We began with a 94-residue minibinder, modelled against a DUF6626 family protein from Terasakiella.

The target sequence: MTLSKEIYDLLREMETVRNTREYSNMYGRSDGYIRTCWTRNNEPTLTAYQNLQESLEAVMLDTEDFIAKHDIDDDRPYKGGIDAILQILDTITEKVRNHGNKL

The starting design: NKKKRKKRTKKEQVLMEARILLFLAKSPLVNAKGLDEEIAIETFEKLLEILEELIEDSGLTDPDDLEEMEEAVEKVKEFMEEFKEKMKKRRKKQ

Folding the sequences together gives this model.
């Protein structure tokens, strides 16, 4: 299973995205982008992964704002989901760094 | 030098907050290790309260957007009931 599919499955499980159209848009691309990638056995480009990273960072910032806005004091129920997204972000960061280092 | 974020319309903000709320509501089902059942149920109920207020204050008029918000309510309720059933089954096995 490819990295882009592994990330999608996790984001779907966590309700972060509804469908492949929304996931494509997180890559900064058109609605059909990710399904075209998968049909062709291609991974998203480095630039697309950078856009996904930015989109997920925005989700995390929005989540922090939401939690603060509604005085959600206890984060124990949410820690597993938050940690999963942070792990995805770490994986994307490593992929981008490793590709840049080969240049 | 704070990261600049895209400004959102009220509609975009409401829909984004509903998505975050679903993410938060799903998390207890995915990783419940060490999580107190009463704390989790209170969390589901808090999230439902927030979501109902969000819908009431939303100003949404597009039927597709209203359906999305209603689906979010039903999903949170389903996640809460699924959690309760998991805890009930665990108690009966003891």

Every structure and binding outcome here was computed, not measured.

The binder's first helix lay across the target. Its Ile20, Leu21 and Leu24 gathered around target Phe66, while its Phe23 sat among target Met14, Gly81, Ile82 and Ile85. The second helix reached target His70, Pro77 and Tyr78, and the third formed salt bridges with target Glu15 and Arg18. This was our first baseline, the best design so far, on which each mutant was built and against which it was judged. From here on, residues are the binder's unless marked as the target's.

## Mutant 1

What K3I, I39R and E68N did to predicted binding was essentially nothing. In the second helix, Arg39 gained a salt bridge with target Asp74, which isoleucine had only grazed. Asn68 traded a salt bridge with target Arg18 for a hydrogen bond, and position 3 stayed free. Gain and loss may have cancelled, and we kept the baseline.

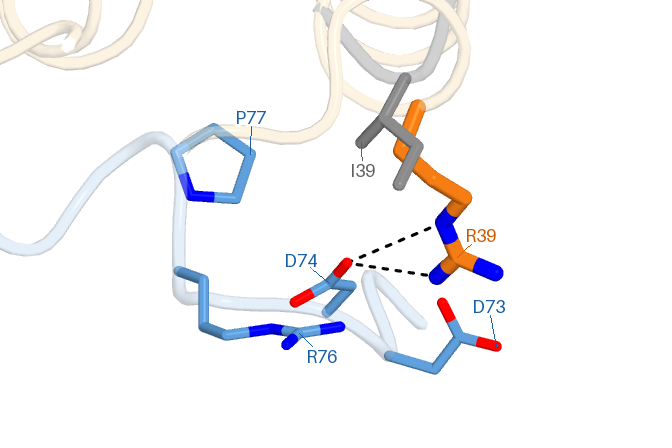
I39R near target Asp74, Arg76 and Pro77, with the old side chain gray, the new one orange and target residues blue. These views use one predicted model apiece and draw its polar contacts as dashes; only those that persist from model to model count as bonds in the text.

## Mutant 2

With I20N and K26F, predicted binding appeared greatly diminished. Ile20 had rested against target Asp62, Thr63 and Phe66, and asparagine kept only the aspartate. A polar amide is probably a poor partner for that aromatic ring. Phe26 retained lysine's contacts with target Glu13 and Met14, but its missing charge may also have mattered.

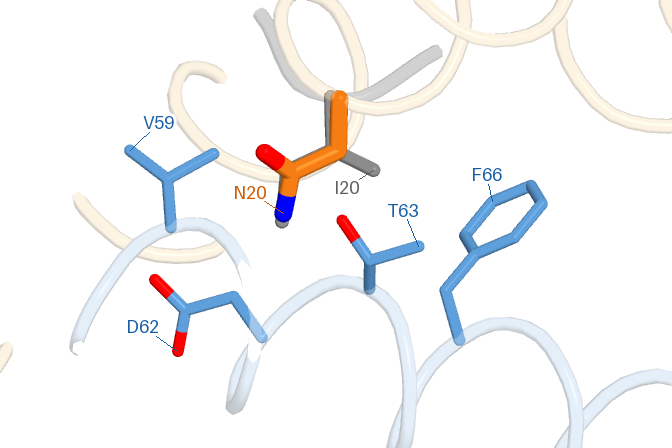
I20N beside target Asp62, Thr63 and Phe66.

## Mutant 3

Given V30L and I50Y, modelled binding dropped steeply. Leu30 still met target Met14, as valine had. Ile50 had touched both target Phe66 and His70, whereas tyrosine reached only the histidine. Uncovering the phenylalanine may have hurt, although we could not separate that from the extra bulk at position 30.

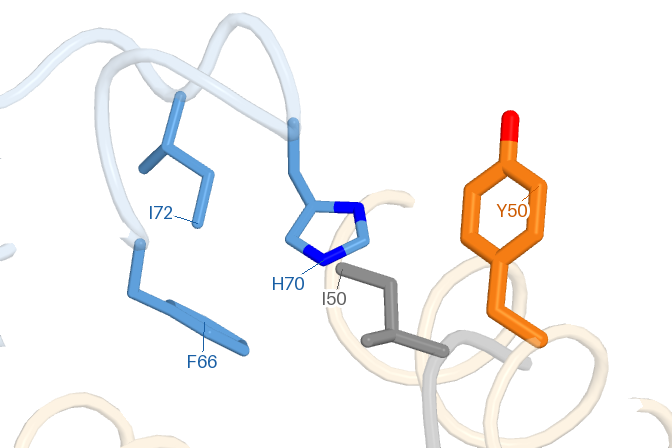
I50Y beside target Phe66, His70 and Ile72.

## Mutant 4

The S27V, I50F and K75A mutant showed greatly reduced predicted binding. It could not be placed reliably, leaving only the old contacts to reason from. Ser27 had hydrogen-bonded to the backbone of target Pro77, Tyr78 and Gly81, where a branched valine might not fit. Alanine could not replace Lys75's salt bridge to target Glu15, and Phe50 altered a side chain that had lain against target Phe66.

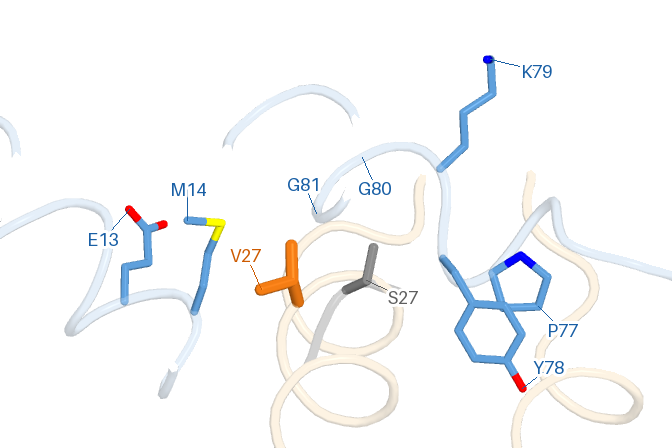
S27V near target Pro77, Tyr78 and Gly81.

## Mutant 5

The computed outcome for L24F, P28L and L47E was a heavy loss, with no dependable pose. Leu24 had fitted against target Phe66 and Tyr78, Pro28 had met target Pro77, and Leu47 had skirted the same two aromatic rings. Added bulk, or a charge beside this nonpolar patch, could each have been disruptive.

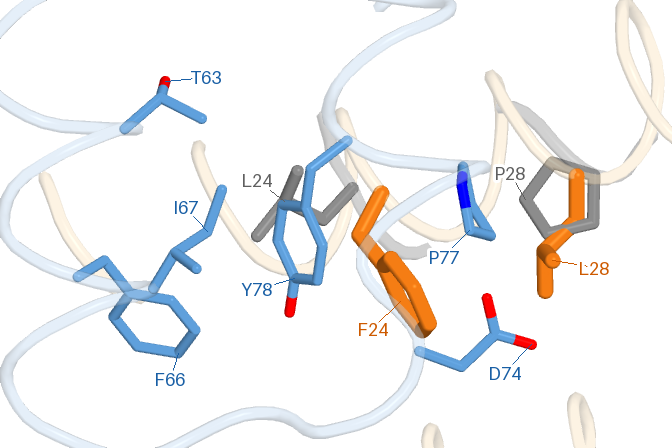
L24F and P28L near target Phe66, Pro77 and Tyr78.

## Mutant 6

What E17Q and L21K did to predicted binding was reduce it sharply. Glu17 had leaned on target Phe66 and paired with target Lys69, and glutamine did neither. Lys21 still touched that phenylalanine, but brought a charge where leucine had offered only hydrocarbon. Ile20 also came away from the ring, suggesting that the cluster had loosened.

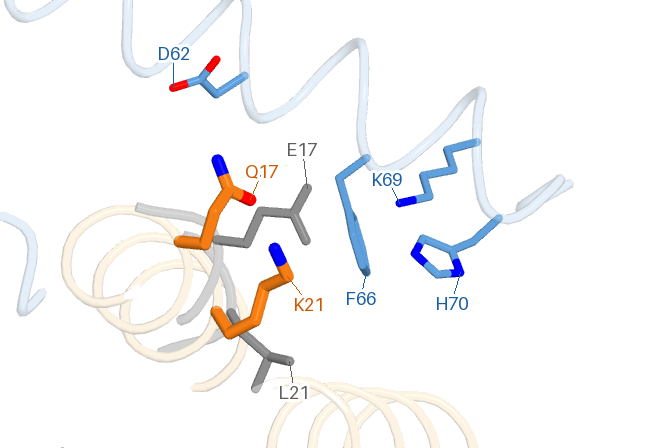
E17Q and L21K near target Asp62, Phe66 and Lys69.

## Mutant 7

In the presence of E17I and L24S, modelled binding appeared much weaker, and no trustworthy pose emerged. Isoleucine could not form Glu17's salt bridge with target Lys69, and serine lacked the nonpolar reach that had let Leu24 span target Phe66 and Tyr78. Either loss might have been enough.

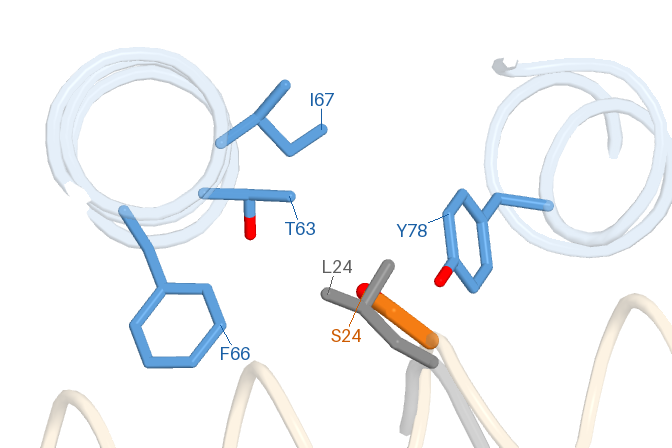
L24S laid onto the baseline's pose, near target Phe66, Ile67 and Tyr78.

## Mutant 8

Given K3L and I50W, predicted binding stayed level. Position 3 again made no lasting contact. Trp50 preserved isoleucine's contacts with target Phe66 and His70 and also touched target Ile72. So there seemed to be room for a large ring here, and this one, unlike tyrosine, stayed on the phenylalanine. The starting design remained our baseline.

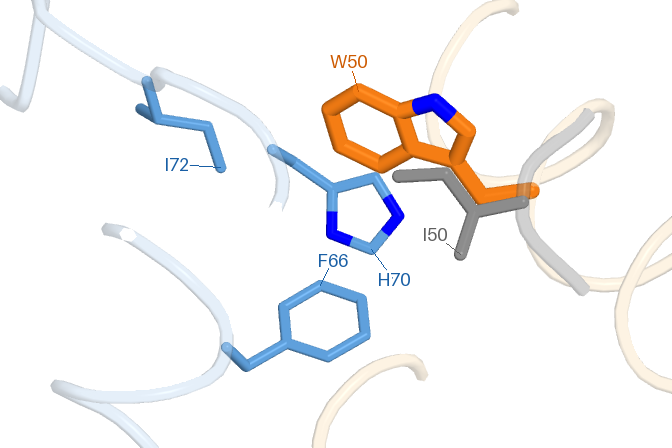
I50W beside target Phe66, His70 and Ile72.

## Mutant 9

The K26M and I39K mutant showed reduced binding in the prediction. Met26 lay against target Glu13 and Met14 as lysine had, but without a positive charge to complement that acidic stretch. Lys39 found no stable partner, losing even isoleucine's glancing contacts, and Val30 slipped off target Met14.

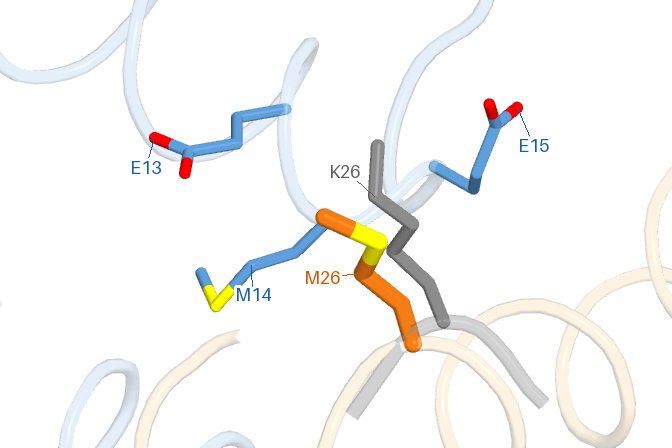
K26M beside target Glu13, Met14 and Glu15.

## Mutant 10

The predicted outcome for K2L and R19L was a gain. Arg19 had formed a salt bridge with target Glu22, but sat close to the like charge of target Arg18. Leucine gave up both and settled against target Glu15, Thr16 and Arg18, while Leu15 gained a backbone hydrogen bond with that arginine. Leu2 reached target Leu61, where lysine had made no lasting contact.

Either change could have helped, even though Ser27 lost its hydrogen bonds to the target backbone. Both went into the new baseline.

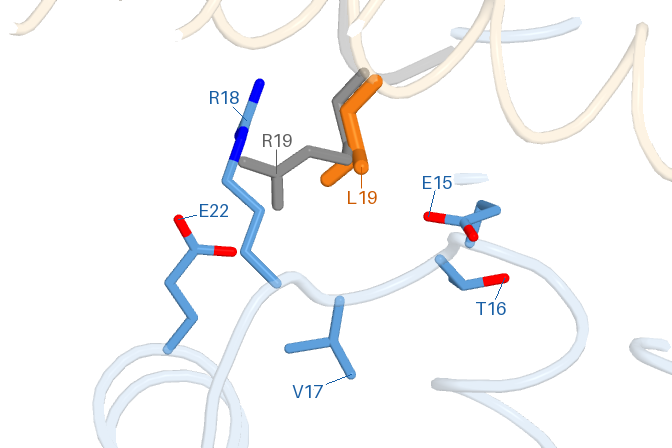
R19L among target Glu15, Thr16, Arg18 and Glu22.

## Mutant 11

What A18K and I50A did to expected binding was cut it severely, leaving no reliable pose. Ala18 had sat just beside target Arg18, so lysine there may have been repelled. Alanine at position 50 was probably too short to cover target Phe66, His70 and Ile72 as isoleucine had in this baseline.

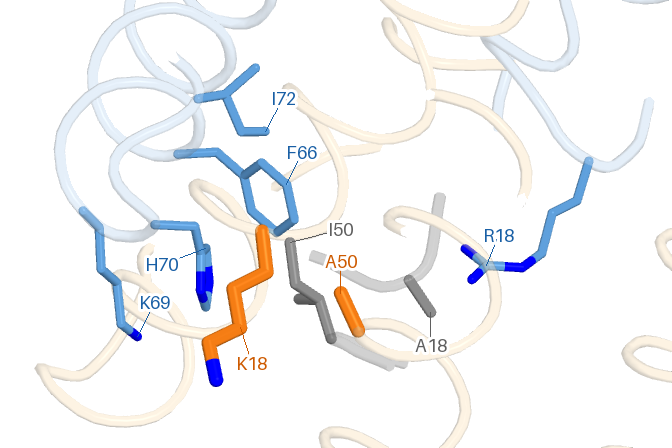
I50A and A18K laid onto the baseline's pose, with target Arg18, Phe66, His70 and Ile72.

## Mutant 12

With V30I and T43V, computed binding appeared greatly diminished. Ile30 kept target Met14 but lost target Gly80, and Val43 kept target Tyr78 but lost target Pro77. Further off, Leu19 left target Glu15 and Thr16. These modest changes did not readily explain so large a loss, though both mutants that enlarged Val30 fared badly, hinting at limited room.

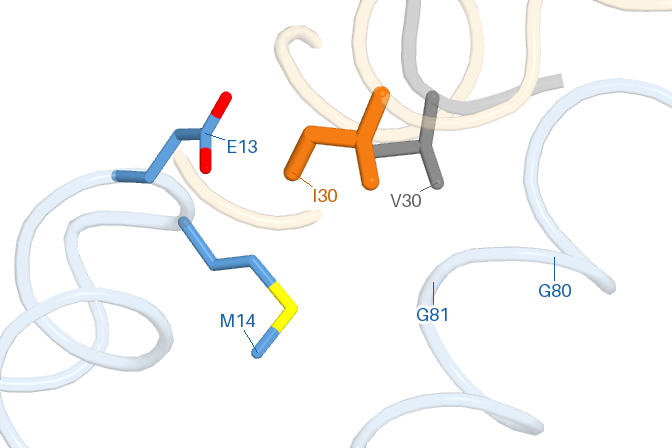
V30I near target Met14 and Gly80.

## Mutant 13

Given R8M, L15K and E68K, predicted binding dropped a long way. The binder shifted, and all three positions lost their partners. Arg8 had paired with target Asp62, while Leu15 and Glu68 had held target Arg18 through a backbone hydrogen bond and a salt bridge, respectively. Two new lysines around that arginine plausibly turned attraction into repulsion.

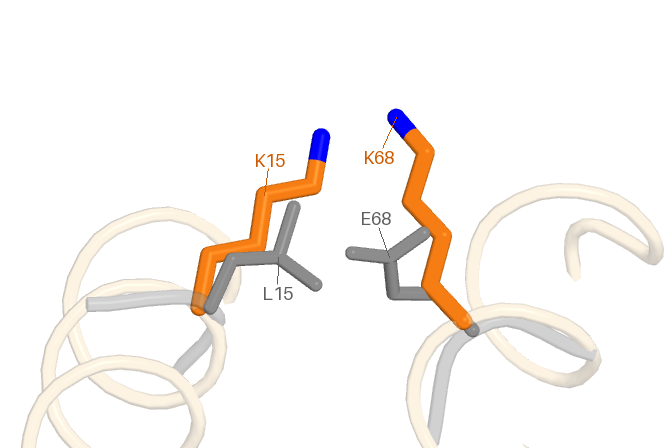
L15K and E68K, with the old binder laid onto the new pose and no target residue close enough to draw.

## Mutant 14

The I20V, L24V and E68D mutant showed weaker modelled binding. Each side chain lost one carbon. Val20 kept isoleucine's partners, and Asp68 kept the salt bridge to target Arg18, though not the packing. Val24 retained target Tyr78 but fell short of target Phe66 and Ile67, making lost reach there a plausible cause.

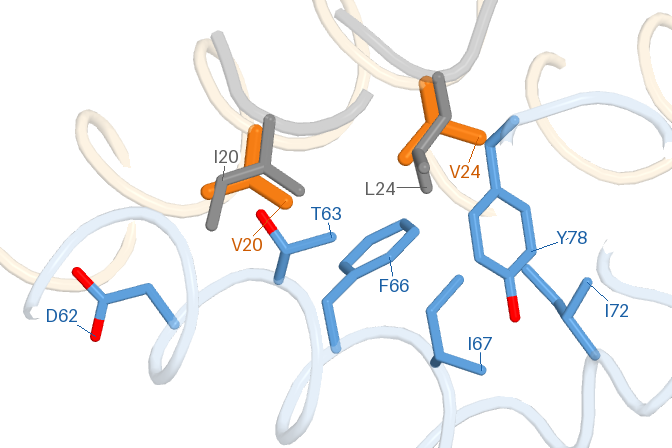
L24V and I20V near target Thr63, Phe66, Ile67 and Tyr78.

## Mutant 15

For E17D, K46Q and K75Y, the computed outcome was a loss. Asp17 preserved glutamate's contacts with target Phe66 and Lys69. Gln46, however, lost lysine's hydrogen bond to the backbone of target His70, and Tyr75 gave up the salt bridge with target Glu15. Those links may have been worth more than relief from the like charge of target Arg12 near Lys75.

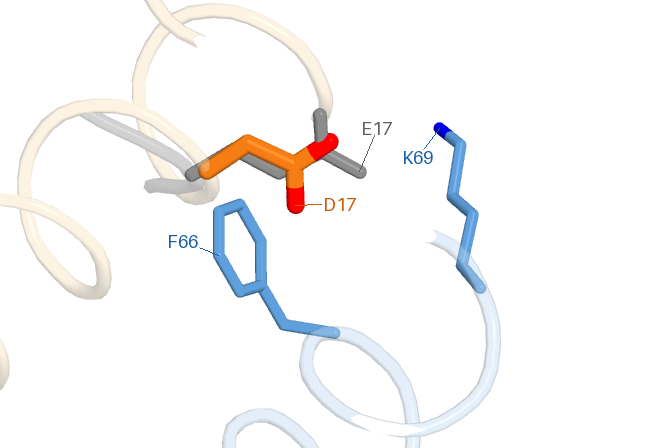
E17D beside target Phe66 and Lys69.

## Mutant 16

What E17D, K26E and E68G did to predicted binding was reduce it greatly. This time Asp17 missed target Lys69. Glu26 kept target Met14 but left target Glu13, perhaps through repulsion between acids, and Gly68 had no side chain to offer target Arg18. Charge matching thus seemed to suffer at all three sites.

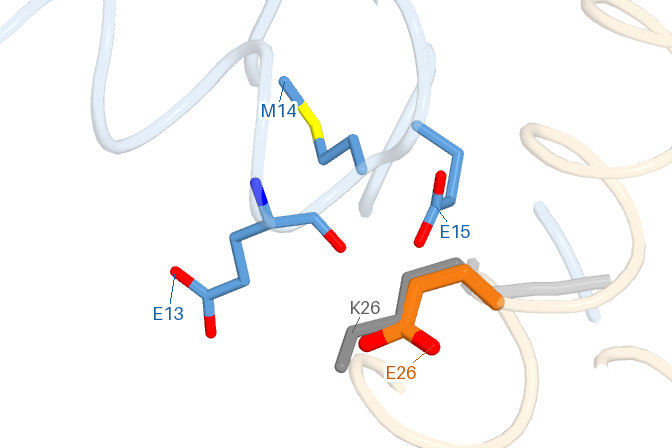
K26E beside target Glu13, Met14 and Glu15.

## Mutant 17

In the presence of K3D and I20F, expected binding appeared far weaker, and the binder's placement was uncertain. In this baseline Lys3 had paired with target Glu54, which aspartate would tend to repel. Phenylalanine may also have been too bulky for Ile20's place against target Asp62, Thr63 and Phe66.

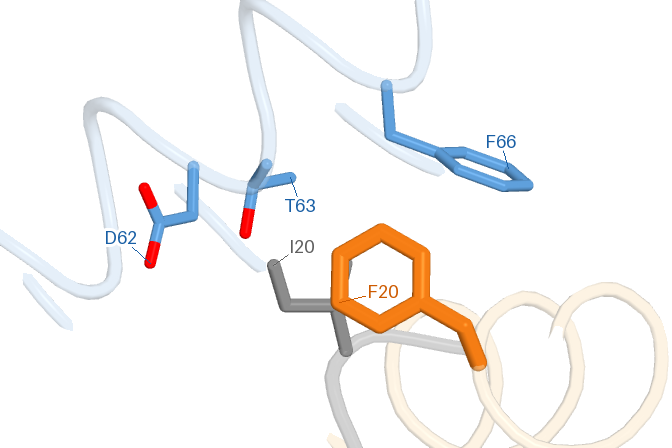
I20F near target Asp62, Thr63 and Phe66.

## Mutant 18

Given L21I, I39V and T43F, predicted binding rose. Phe43 kept threonine's contacts with target Pro77 and Tyr78 and extended to target Ile72. Val39 settled onto target Arg76 and Pro77, which isoleucine had only brushed, and Ile21 stayed on target Phe66. Fuller nonpolar coverage by the second helix was a likely reason, although no change was tested alone. All three joined the baseline.

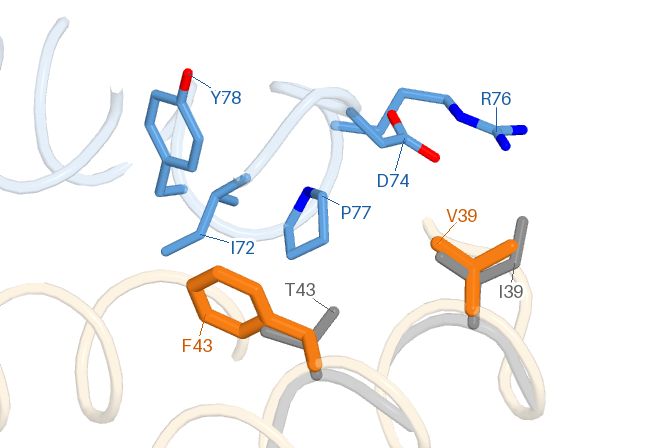
T43F and I39V near target Ile72, Arg76, Pro77 and Tyr78.

## Mutant 19

The N1S and L19R mutant showed essentially unchanged predicted binding. Ser1 just grazed target Glu54, where asparagine had been free. The restored Arg19 regained its salt bridge with target Glu22 and hydrogen-bonded to the backbone of target Thr16, but again sat near target Arg18, and Leu15's hydrogen bond disappeared. These effects may have balanced, which cautioned against crediting R19L alone for the earlier gain. We kept the baseline.

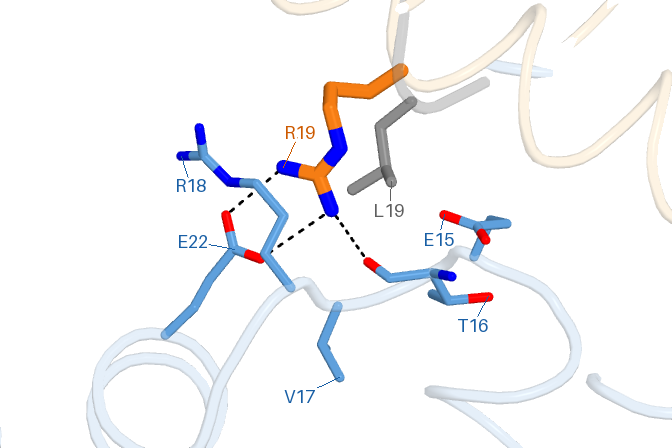
L19R among target Thr16, Arg18 and Glu22.

## The final design and its target

The best design was mutant 18, carrying K2L, R19L, L21I, I39V and T43F. It was predicted to bind far better than the start, with a confidently modelled interface.

Its sequence: NLKKRKKRTKKEQVLMEALIILFLAKSPLVNAKGLDEEVAIEFFEKLLEILEELIEDSGLTDPDDLEEMEEAVEKVKEFMEEFKEKMKKRRKKQ

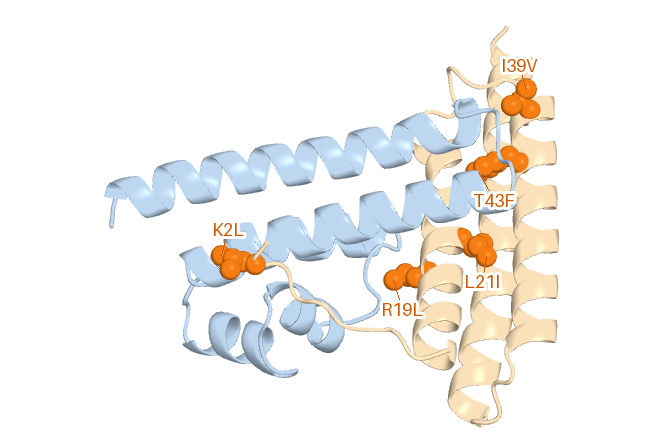
The final complex, with the target pale blue, the binder pale orange and side chains that differ from the start as orange spheres.

So what did this target want? Because changes always came in groups, the lessons for single positions are inferences. The predictions favored a nonpolar surface over target Phe66, Pro77 and Tyr78: isoleucine at 20, leucine or isoleucine at 21, leucine at 24, and isoleucine or tryptophan at 50, extended by Val39 and Phe43. Phe23 sat in the interface too, but was never varied.

Around that core, they favored matched charges, with Glu17 facing target Lys69, Arg8 facing target Asp62, and Lys26 and Lys75 near target Glu13 and Glu15. Glu68 suited target Arg18, though asparagine was tolerated, and position 19 accepted leucine or arginine. The things to avoid, by these predictions, were polar or shortened side chains in the core, extra bulk at 20, 24, 27 or 30, and new lysines around target Arg18.